Designing a minibinder for a bacterial acetyltransferase

A tyrosine in the loop between a helix and a strand marks the middle of this site on a bacterial acetyltransferase. Hydrophobic side chains lie beside it, with arginines and a lysine toward the edges. All structures and binding effects here are computed estimates that only experiments could confirm.

Target: MRRARESDLTALLALEREFPGDRLSRRSFRHLLARAKADVWVCEEKGALLGNAIVLYRRGTRTARLYSLVVAASARGRGIGQSLVAHAERHAAAAGCEVMHLEVRSDNPGALALYAGRGYAVVGRAHGYYEDGADALRLKKRLARALGSAASTKHGPRYSTGPNAGERRYAHSR

Starting binder: MSKFSKKTEKVIDELEKIMRELESALREGGEKRRKRLKKLRKKLKELKKSVDKSPPSEETIILKAYIKNAEKQVDEAIKDRQ

The two are predicted to dock like this:
């Protein structure tokens, strides 16, 4: 696991194309890569990106948002989705966050099972949340308190903006 | 599962309500908080029994996992002395 770089843009966009609807644009990825209040994590193997996770942080809160989780179809069944979520949770906790929340497609049993196994609880539902009209479940987890001071050295000021309507939030792990 | 069954939708609605009530109860202190949290734990036990009456399926396995996660959060709140 490592932070994404601008040189990853082509590979990140290629991962987005595997999933219909709610795709992040090149411009969106460039903004995310430049933001102090976003983490873009990638799982790389032999020069290929196997998946990514995007975490947004919000100014004035101790809340992190798992904004996107994507696993390449060729890499599913290897626990990469769980590894990306675990990495995102550890870094959010190290950054001082107490809570991780996310939206997930209600019609994606693999993603639902992944987040259940990570200890997430259902806290809401949004009808017609995704571009194709699919519903979302809203999930939330309290994060374990970080040990040590690693959070203070990971990134700059801890700001986030509120989510945009129609934000993409699903995973294809199994 | 492209759509949840009617029973699954009812379970999800009850989980939402329980978690909303948990957030509300956490703003209370003392005996009032403790009573509200124990009531939520009882509701989760009843919800689990309701799901257990259904034949095992991918849907019921997922629901039981989310019910277990809610139970853990309520139990941790009960242990938190406030």
């Amino acid at each position: 696991m490592r932070r994404a770089r601008e040189s990853d843009l082509t590979a990140l966009l290629a991962l987005e194309r595997e999933f219909p609807g709610d795709r992040l644009s090149r411009r969106s990825f460039r903004h995310l890569l430049a933001r102090a209040k976003a983490d873009v994590w990638v799982c790389e193997e032999k020069g290929a990106l196997l998946g990514n996770a995007i975490v947004l942080y919000r100014r004035g809160t101790r809340t992190a948002r798992l904004y996107s989780l994507v696993v390449a179809a060729s890499a599913r069944g290897r626990g990469i989705g769980q590894s990306l979520v675990a990495h995102a949770e550890r870094h959010a906790a190290a950054a001082g966050c107490e809570v991780m929340h996310l939206e997930v497609r209600s019609d994606n049993p693999g993603a639902l099972a992944l987040y259940a196994g990570r200890g997430y609880a259902v806290v809401g539902r949004a009808h017609g949340y995704y571009e194709d009209g699919a519903d979302a479940l809203r999930l939330k987890k309290r994060l374990a308190r970080a040990l040590g001071s690693a959070a203070s050295t990971k990134h700059g000021p801890r700001y986030s903006t509120g989510p945009n309507a129609g934000e993409r939030r699903y995973a294809h792990s199994r | 599962m492209s759509k949840f069954s009617k029973k699954t939708e009812k379970v999800i609605d009850e989980l939402e309500k329980i978690m909303r009530e948990l957030e509300s109860a956490l703003r209370e202190g003392g005996e009032k908080r403790r009573k509200r949290l124990k009531k939520l734990r009882k509701k989760l036990k009843e919800l689990k029994k309701s799901v257990d009456k259904s034949p095992p399926s991918e849907e019921t396995i997922i629901l039981k996992a989310y019910i277990k996660n809610a139970e853990k959060q309520v139990d941790e709140a009960i242990k938190d002395r406030q």

The target's tyrosine is Y120, and the 82-residue binder approaches with its first and third helices and its N-terminal loop. Each variant is made from, and compared with, the best design so far, called the template. Substitutions are always in the binder.

1. Q: Binder E9 grazes target R125 and E16 rests on G124, both from the first helix. From the third, I62 touches target P109 and L112, while Y66 lies among L112, A116, Y120, A121, V122 and L139, hydrogen bonding to the L112 and A116 backbone. Do E9->D, E16->L, I62->A and Y66->W make the binder stickier?

A: No, it is predicted to be far less sticky. D9 gains a salt bridge to R125 and L16 spreads along the target strand, but A62 loses its contacts and W66 keeps only L112, A116 and V122. Poorer hydrophobic packing probably outweighs the gains.

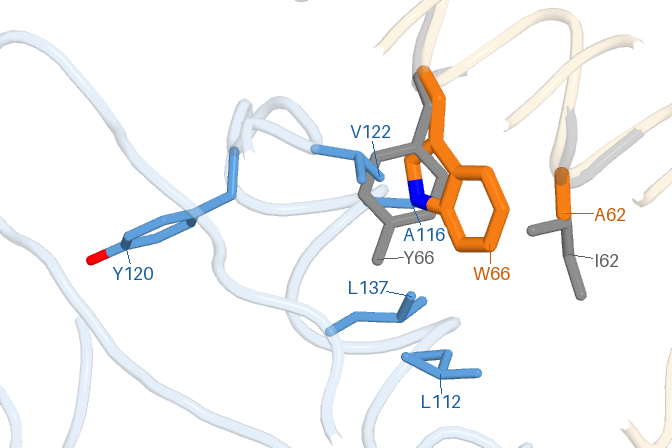
Y66->W and I62->A near target L112, A116 and V122, with old side chains gray, new ones orange and the target blue. Here and below, any dashes link polar atoms that lie close in one sampled model; the text follows the consensus of the predictions, so the two can differ.

2. Q: Binder M19 covers target A121 and V123, while N69 hydrogen bonds to the backbone of A116 and Y120. True or false: the M19->F, N69->S variant binds less tightly than the template.

A: True, it is predicted to bind far less tightly. F19 trades V123 for V122, S69 loses the hydrogen bonds, and binder Y66 loses its bond to A116. Serine may be too short to reach the backbone, though F19 could share the blame.

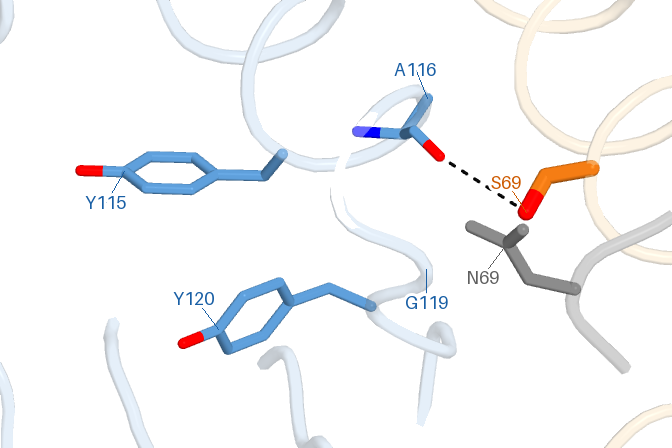
N69->S near target A116, G119 and Y120.

3. Q: Binder E16 touches target G124, E23 pairs with K140, E58 rests on P109, and N69 bonds to the target backbone. Do E16->K, E23->D, E58->D and N69->L render the binder less effective?

A: Yes, far less effective in the prediction, with no reliable bound arrangement. Any explanation is tentative, but leucine's side chain cannot hydrogen bond, and K16 brings positive charge toward target R125.

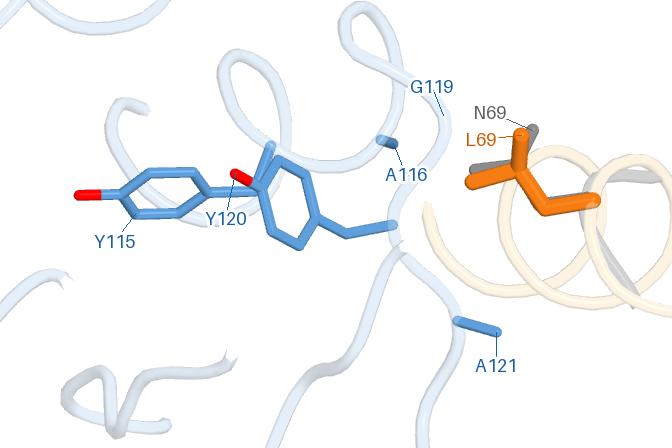
N69->L laid onto the template's pose near target A116, G119 and Y120.

4. Q: Binder M1 touches target P109, I12 meets R125 and L137, I62 covers P109 and L112, and Q73 skims G119, A121 and K140. What do M1->Y, I12->Q, I62->M and Q73->F do to binding?

A: They greatly weaken predicted binding, and the variant cannot be placed with confidence. Replacing both isoleucines may disrupt hydrophobic packing, but no single cause can be identified.

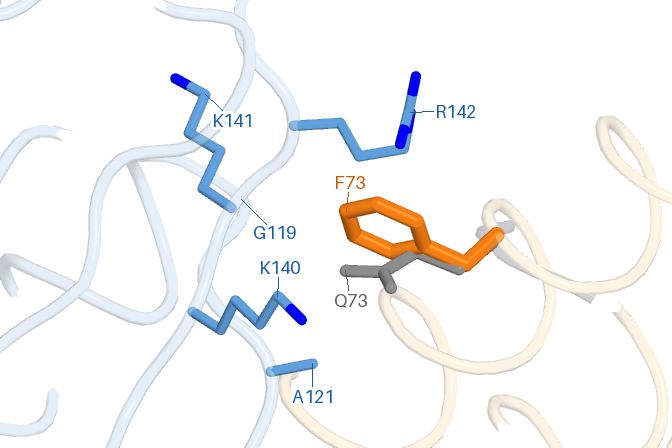
Q73->F laid onto the template's pose near target G119, K140 and R142.

5. Q: Binder E9 only brushes target R125, and L26, further along the first helix, has no lasting contact. With E9->N and L26->E, does the binder become less sticky?

A: No, it is predicted to become stickier. N9 hydrogen bonds to R125, and E26 forms a salt bridge with target R142. Both give a polar partner to an arginine at the rim, so either could help. This variant becomes the template.

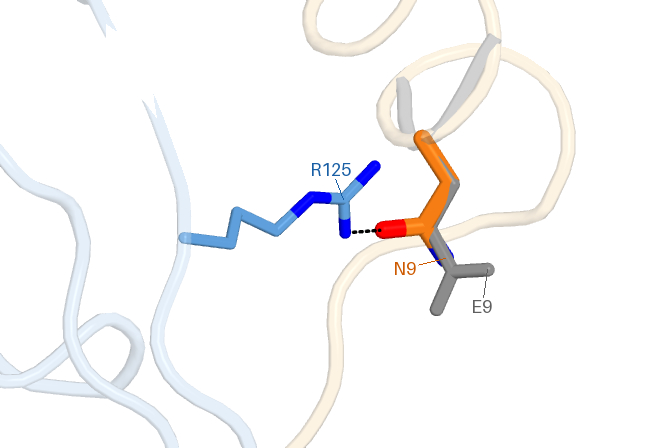
E9->N beside target R125.

6. Q: Binder E26 now pairs with target R142, and Y66 occupies the hydrophobic patch around L112 and V122. Is the E26->R, Y66->R variant better, worse or the same?

A: Far worse by prediction, with no dependable pose. R26 would face a like charge, and R66 would put a charge among nonpolar groups. Both are plausible penalties.

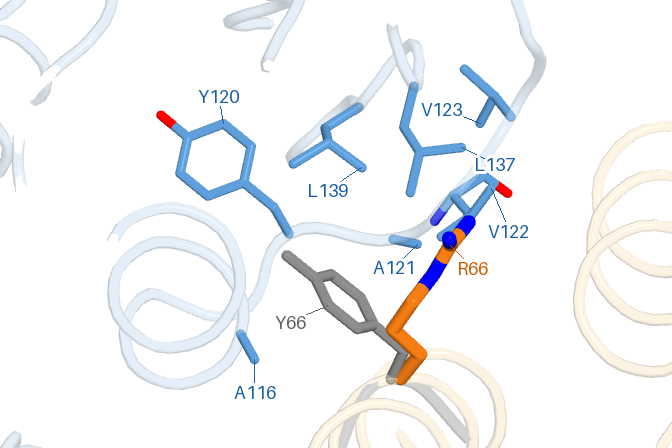
Y66->R laid onto the template's pose near target Y120, V122 and L139.

7. Q: Binder F4 touches target S106, L112 and L137, E16 meets G124 and now pairs with R125, M19 covers A121 and V123, and Y66 fills the patch. Do F4->Q, E16->T, M19->I and Y66->A make the binder stickier?

A: No, it is expected to be much less sticky, and its position is uncertain. Removing two aromatic rings probably costs substantial packing, although the other substitutions may contribute.

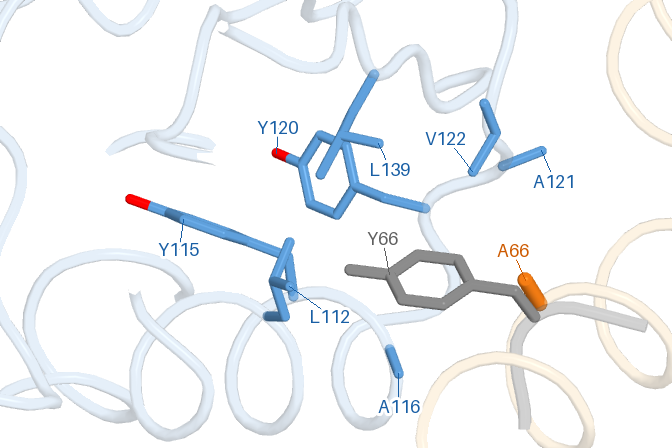
Y66->A laid onto the template's pose near target L112, A116 and V122.

8. Q: Binder E16 contacts target G124 and R125, while Y66 combines packing with hydrogen bonds to the L112 and A116 backbone. True or false: the E16->A, Y66->F variant binds less tightly than the template.

A: False; it is predicted to bind more tightly. F66 keeps the packing without the hydroxyl, and A16 settles on V122 and V123. Binder R20 gains a hydrogen bond to the V123 backbone, I62 reaches A113 and A65 meets A116, though F4 and N9 lose some contacts. A closer nonpolar fit may outweigh the lost polar bonds. Both substitutions enter the template.

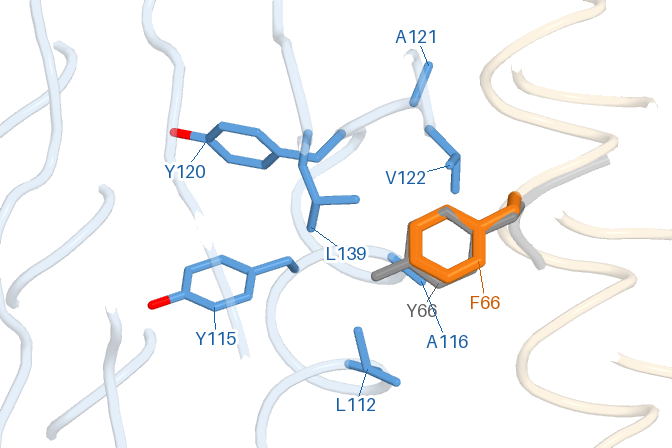
Y66->F among target L112, A116, Y120, V122 and L139.

9. Q: Binder F66 touches target L112, A116, Y120, V122 and L139, while Q73 lightly contacts G119, A121, K140 and R142. Do F66->I and Q73->E render the binder less effective?

A: No; it is modelled as about equally effective. I66 retains only L112 and V122, but E73 forms a salt bridge with R142, which may offset the loss. The template stays.

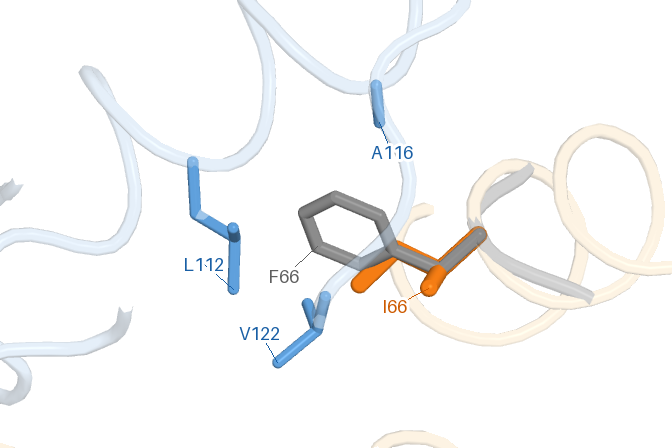
F66->I near target L112, A116 and V122.

10. Q: Binder N9 hydrogen bonds to target R125, and R20 to the V123 backbone. What do N9->D and R20->H do to binding?

A: Nothing notable; predicted binding holds steady, and neither is kept. D9 makes a salt bridge with R125, while H20 loses touch with the target. The effects may cancel, or both may be small.

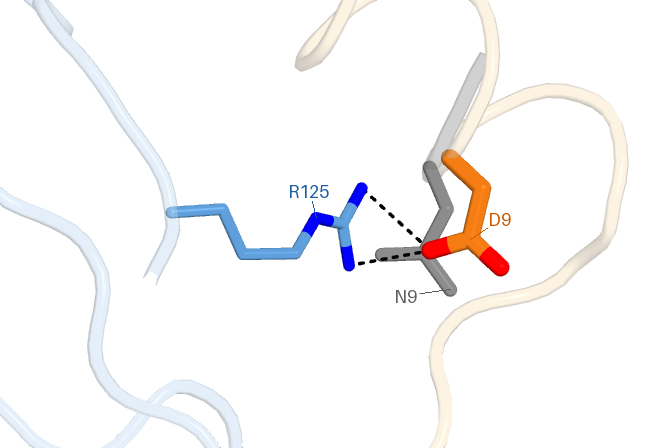
N9->D beside target R125.

11. Q: Binder S2, in the N-terminal loop, grazes target D107, and I12 rests on L137. With S2->D and I12->Y, does the binder become less sticky?

A: No, it is predicted to be about equally sticky, so the template stands. D2 makes no stable contact, while Y12 spans V122 and L137. Losses elsewhere, including binder N9's hydrogen bond to R125, may balance the extra packing.

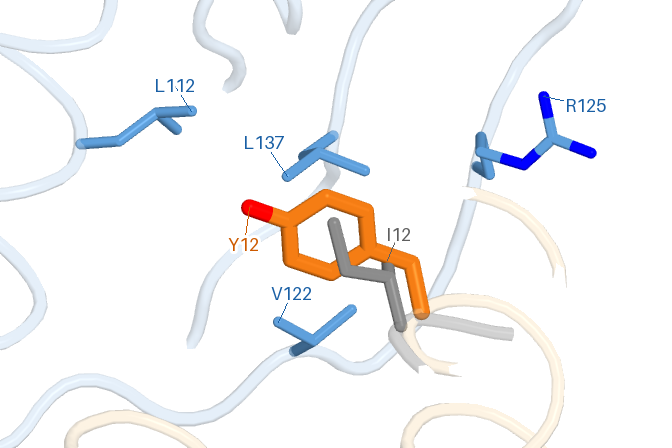
I12->Y near target V122, R125 and L137.

12. Q: Binder E58 leans on target P109, and F66 sits in the hydrophobic patch. Is the E58->D, F66->M variant better, worse or the same?

A: Worse, according to the prediction. D58 loses P109 and M66 touches only L112, although binder I12 and L15 now reach V122. Flexible methionine seems to cover the patch less well than a flat ring.

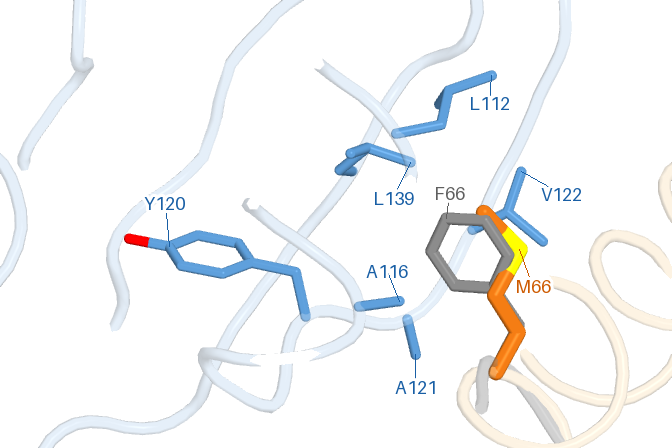
F66->M near target L112, A116 and V122.

13. Q: Binder F4 touches target L112, I12 touches L137, A65 rests on A116, and Q73 skims the region around A121 and R142. Do F4->P, I12->F, A65->G and Q73->N make the binder stickier?

A: Yes, it is predicted to be stickier. P4 lies against S106 and D107, F12 spans V122 and L137, and binder L15 reaches V122. G65 and N73 make only light contact, and N9 and R20 lose their hydrogen bonds. Added hydrophobic coverage may help, but Y12 made similar contacts without a net gain, so F12 cannot take sole credit. All four enter the template.

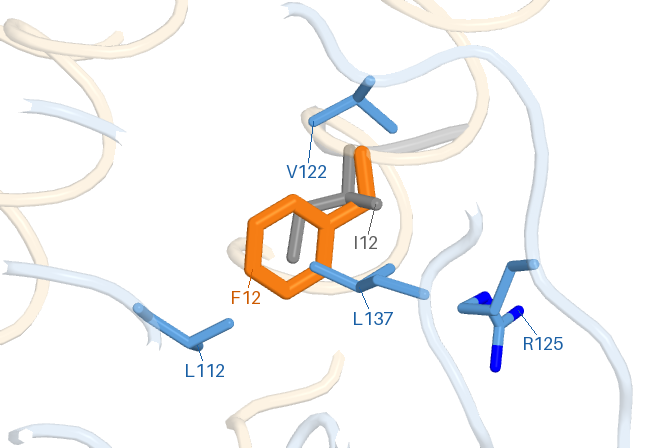
I12->F near target L112, V122 and L137.

14. Q: Binder M1 brushes target D107, and E26 pairs with R142. True or false: the M1->R, E26->Q variant binds less tightly than the template.

A: False; computed binding is roughly equal. R1 forms a salt bridge with target D132 but lies near positively charged R105, while Q26 loses R142. This looks like an even trade, and the template stays.

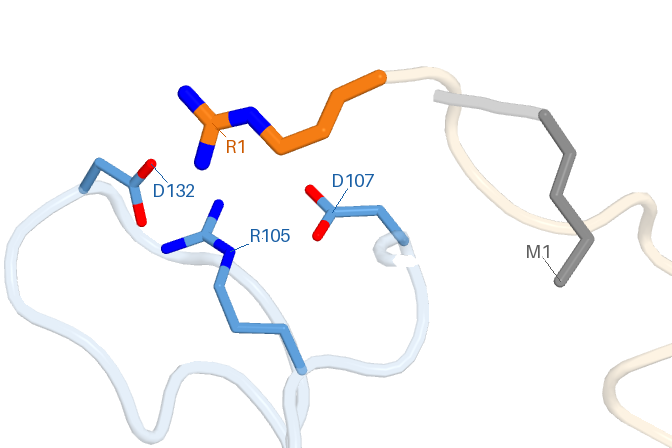
M1->R near target R105, D107 and D132.

15. Q: Binder E58 rests on target P109, and N73 just reaches A121 and R142. Do E58->N and N73->D render the binder less effective?

A: No; it is expected to be about equally effective, and neither is adopted. N58 loses P109, and D73 forms no salt bridge. The P109 contact seems dispensable here, which points toward M66 as the main problem in variant 12.

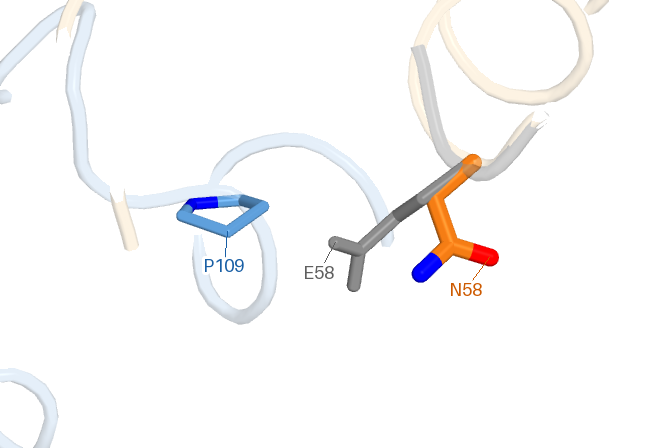
E58->N near target P109.

16. Q: Binder F66 covers the patch from target L112 to L139, and N73 lightly touches A121 and R142. What do F66->I and N73->V do to binding?

A: They greatly weaken predicted binding. I66 touches only V122, and V73 has no persistent contact. Unlike in variant 9, no new salt bridge compensates for the missing ring, though the template also differs.

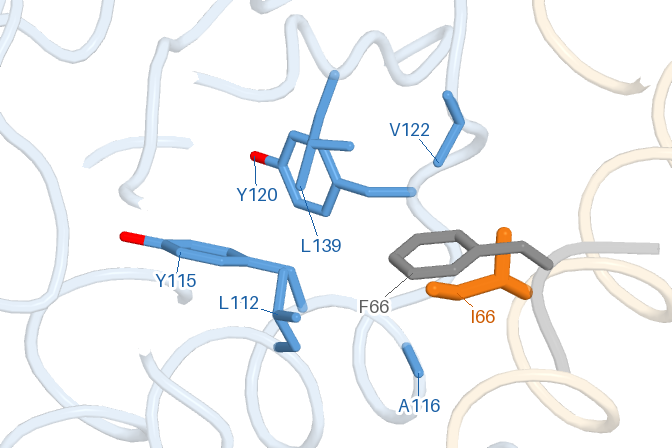
F66->I near target L112, Y120 and V122.

Variant 13 is the best overall, with a confidently modelled interface and far better predicted binding than the start. It carries F4->P, E9->N, I12->F, E16->A, L26->E, A65->G, Y66->F and Q73->N.

Final binder: MSKPSKKTNKVFDELAKIMRELESAEREGGEKRRKRLKKLRKKLKELKKSVDKSPPSEETIILKGFIKNAEKNVDEAIKDRQ

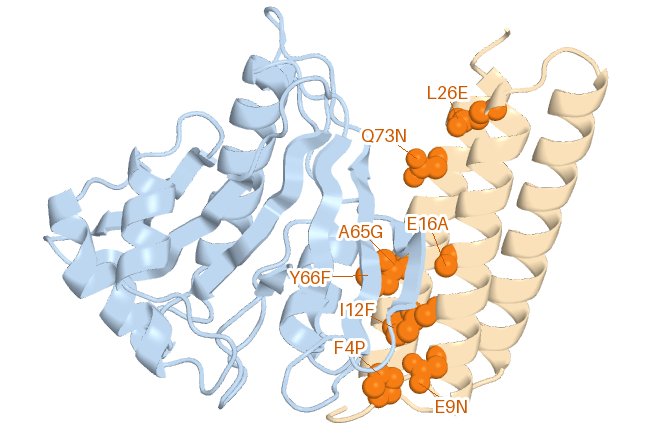
The final complex, with the target pale blue, the binder pale orange and side chains that differ from the start as orange spheres.

The predictions favor a hydrophobic center with polar edges, although no substitution was tested alone. Binder position 66 suits a phenyl ring against target L112, A116, Y120, V122 and L139. Beside it, I62 covers target P109, L112 and A113, and N69's amide bonds to the backbone of A116 and Y120. Nonpolar binder F12, L15, A16 and M19 line the target's strands, with the small side chain at 16. At the rim, acidic binder D13, E23 and E26 meet target R125, K140 and R142, while positions 9 and 58 appear more tolerant.

The predictions argue against replacing I62 or N69, against charged, small or oversized side chains at 66, and against adding positive charge opposite the target's arginines.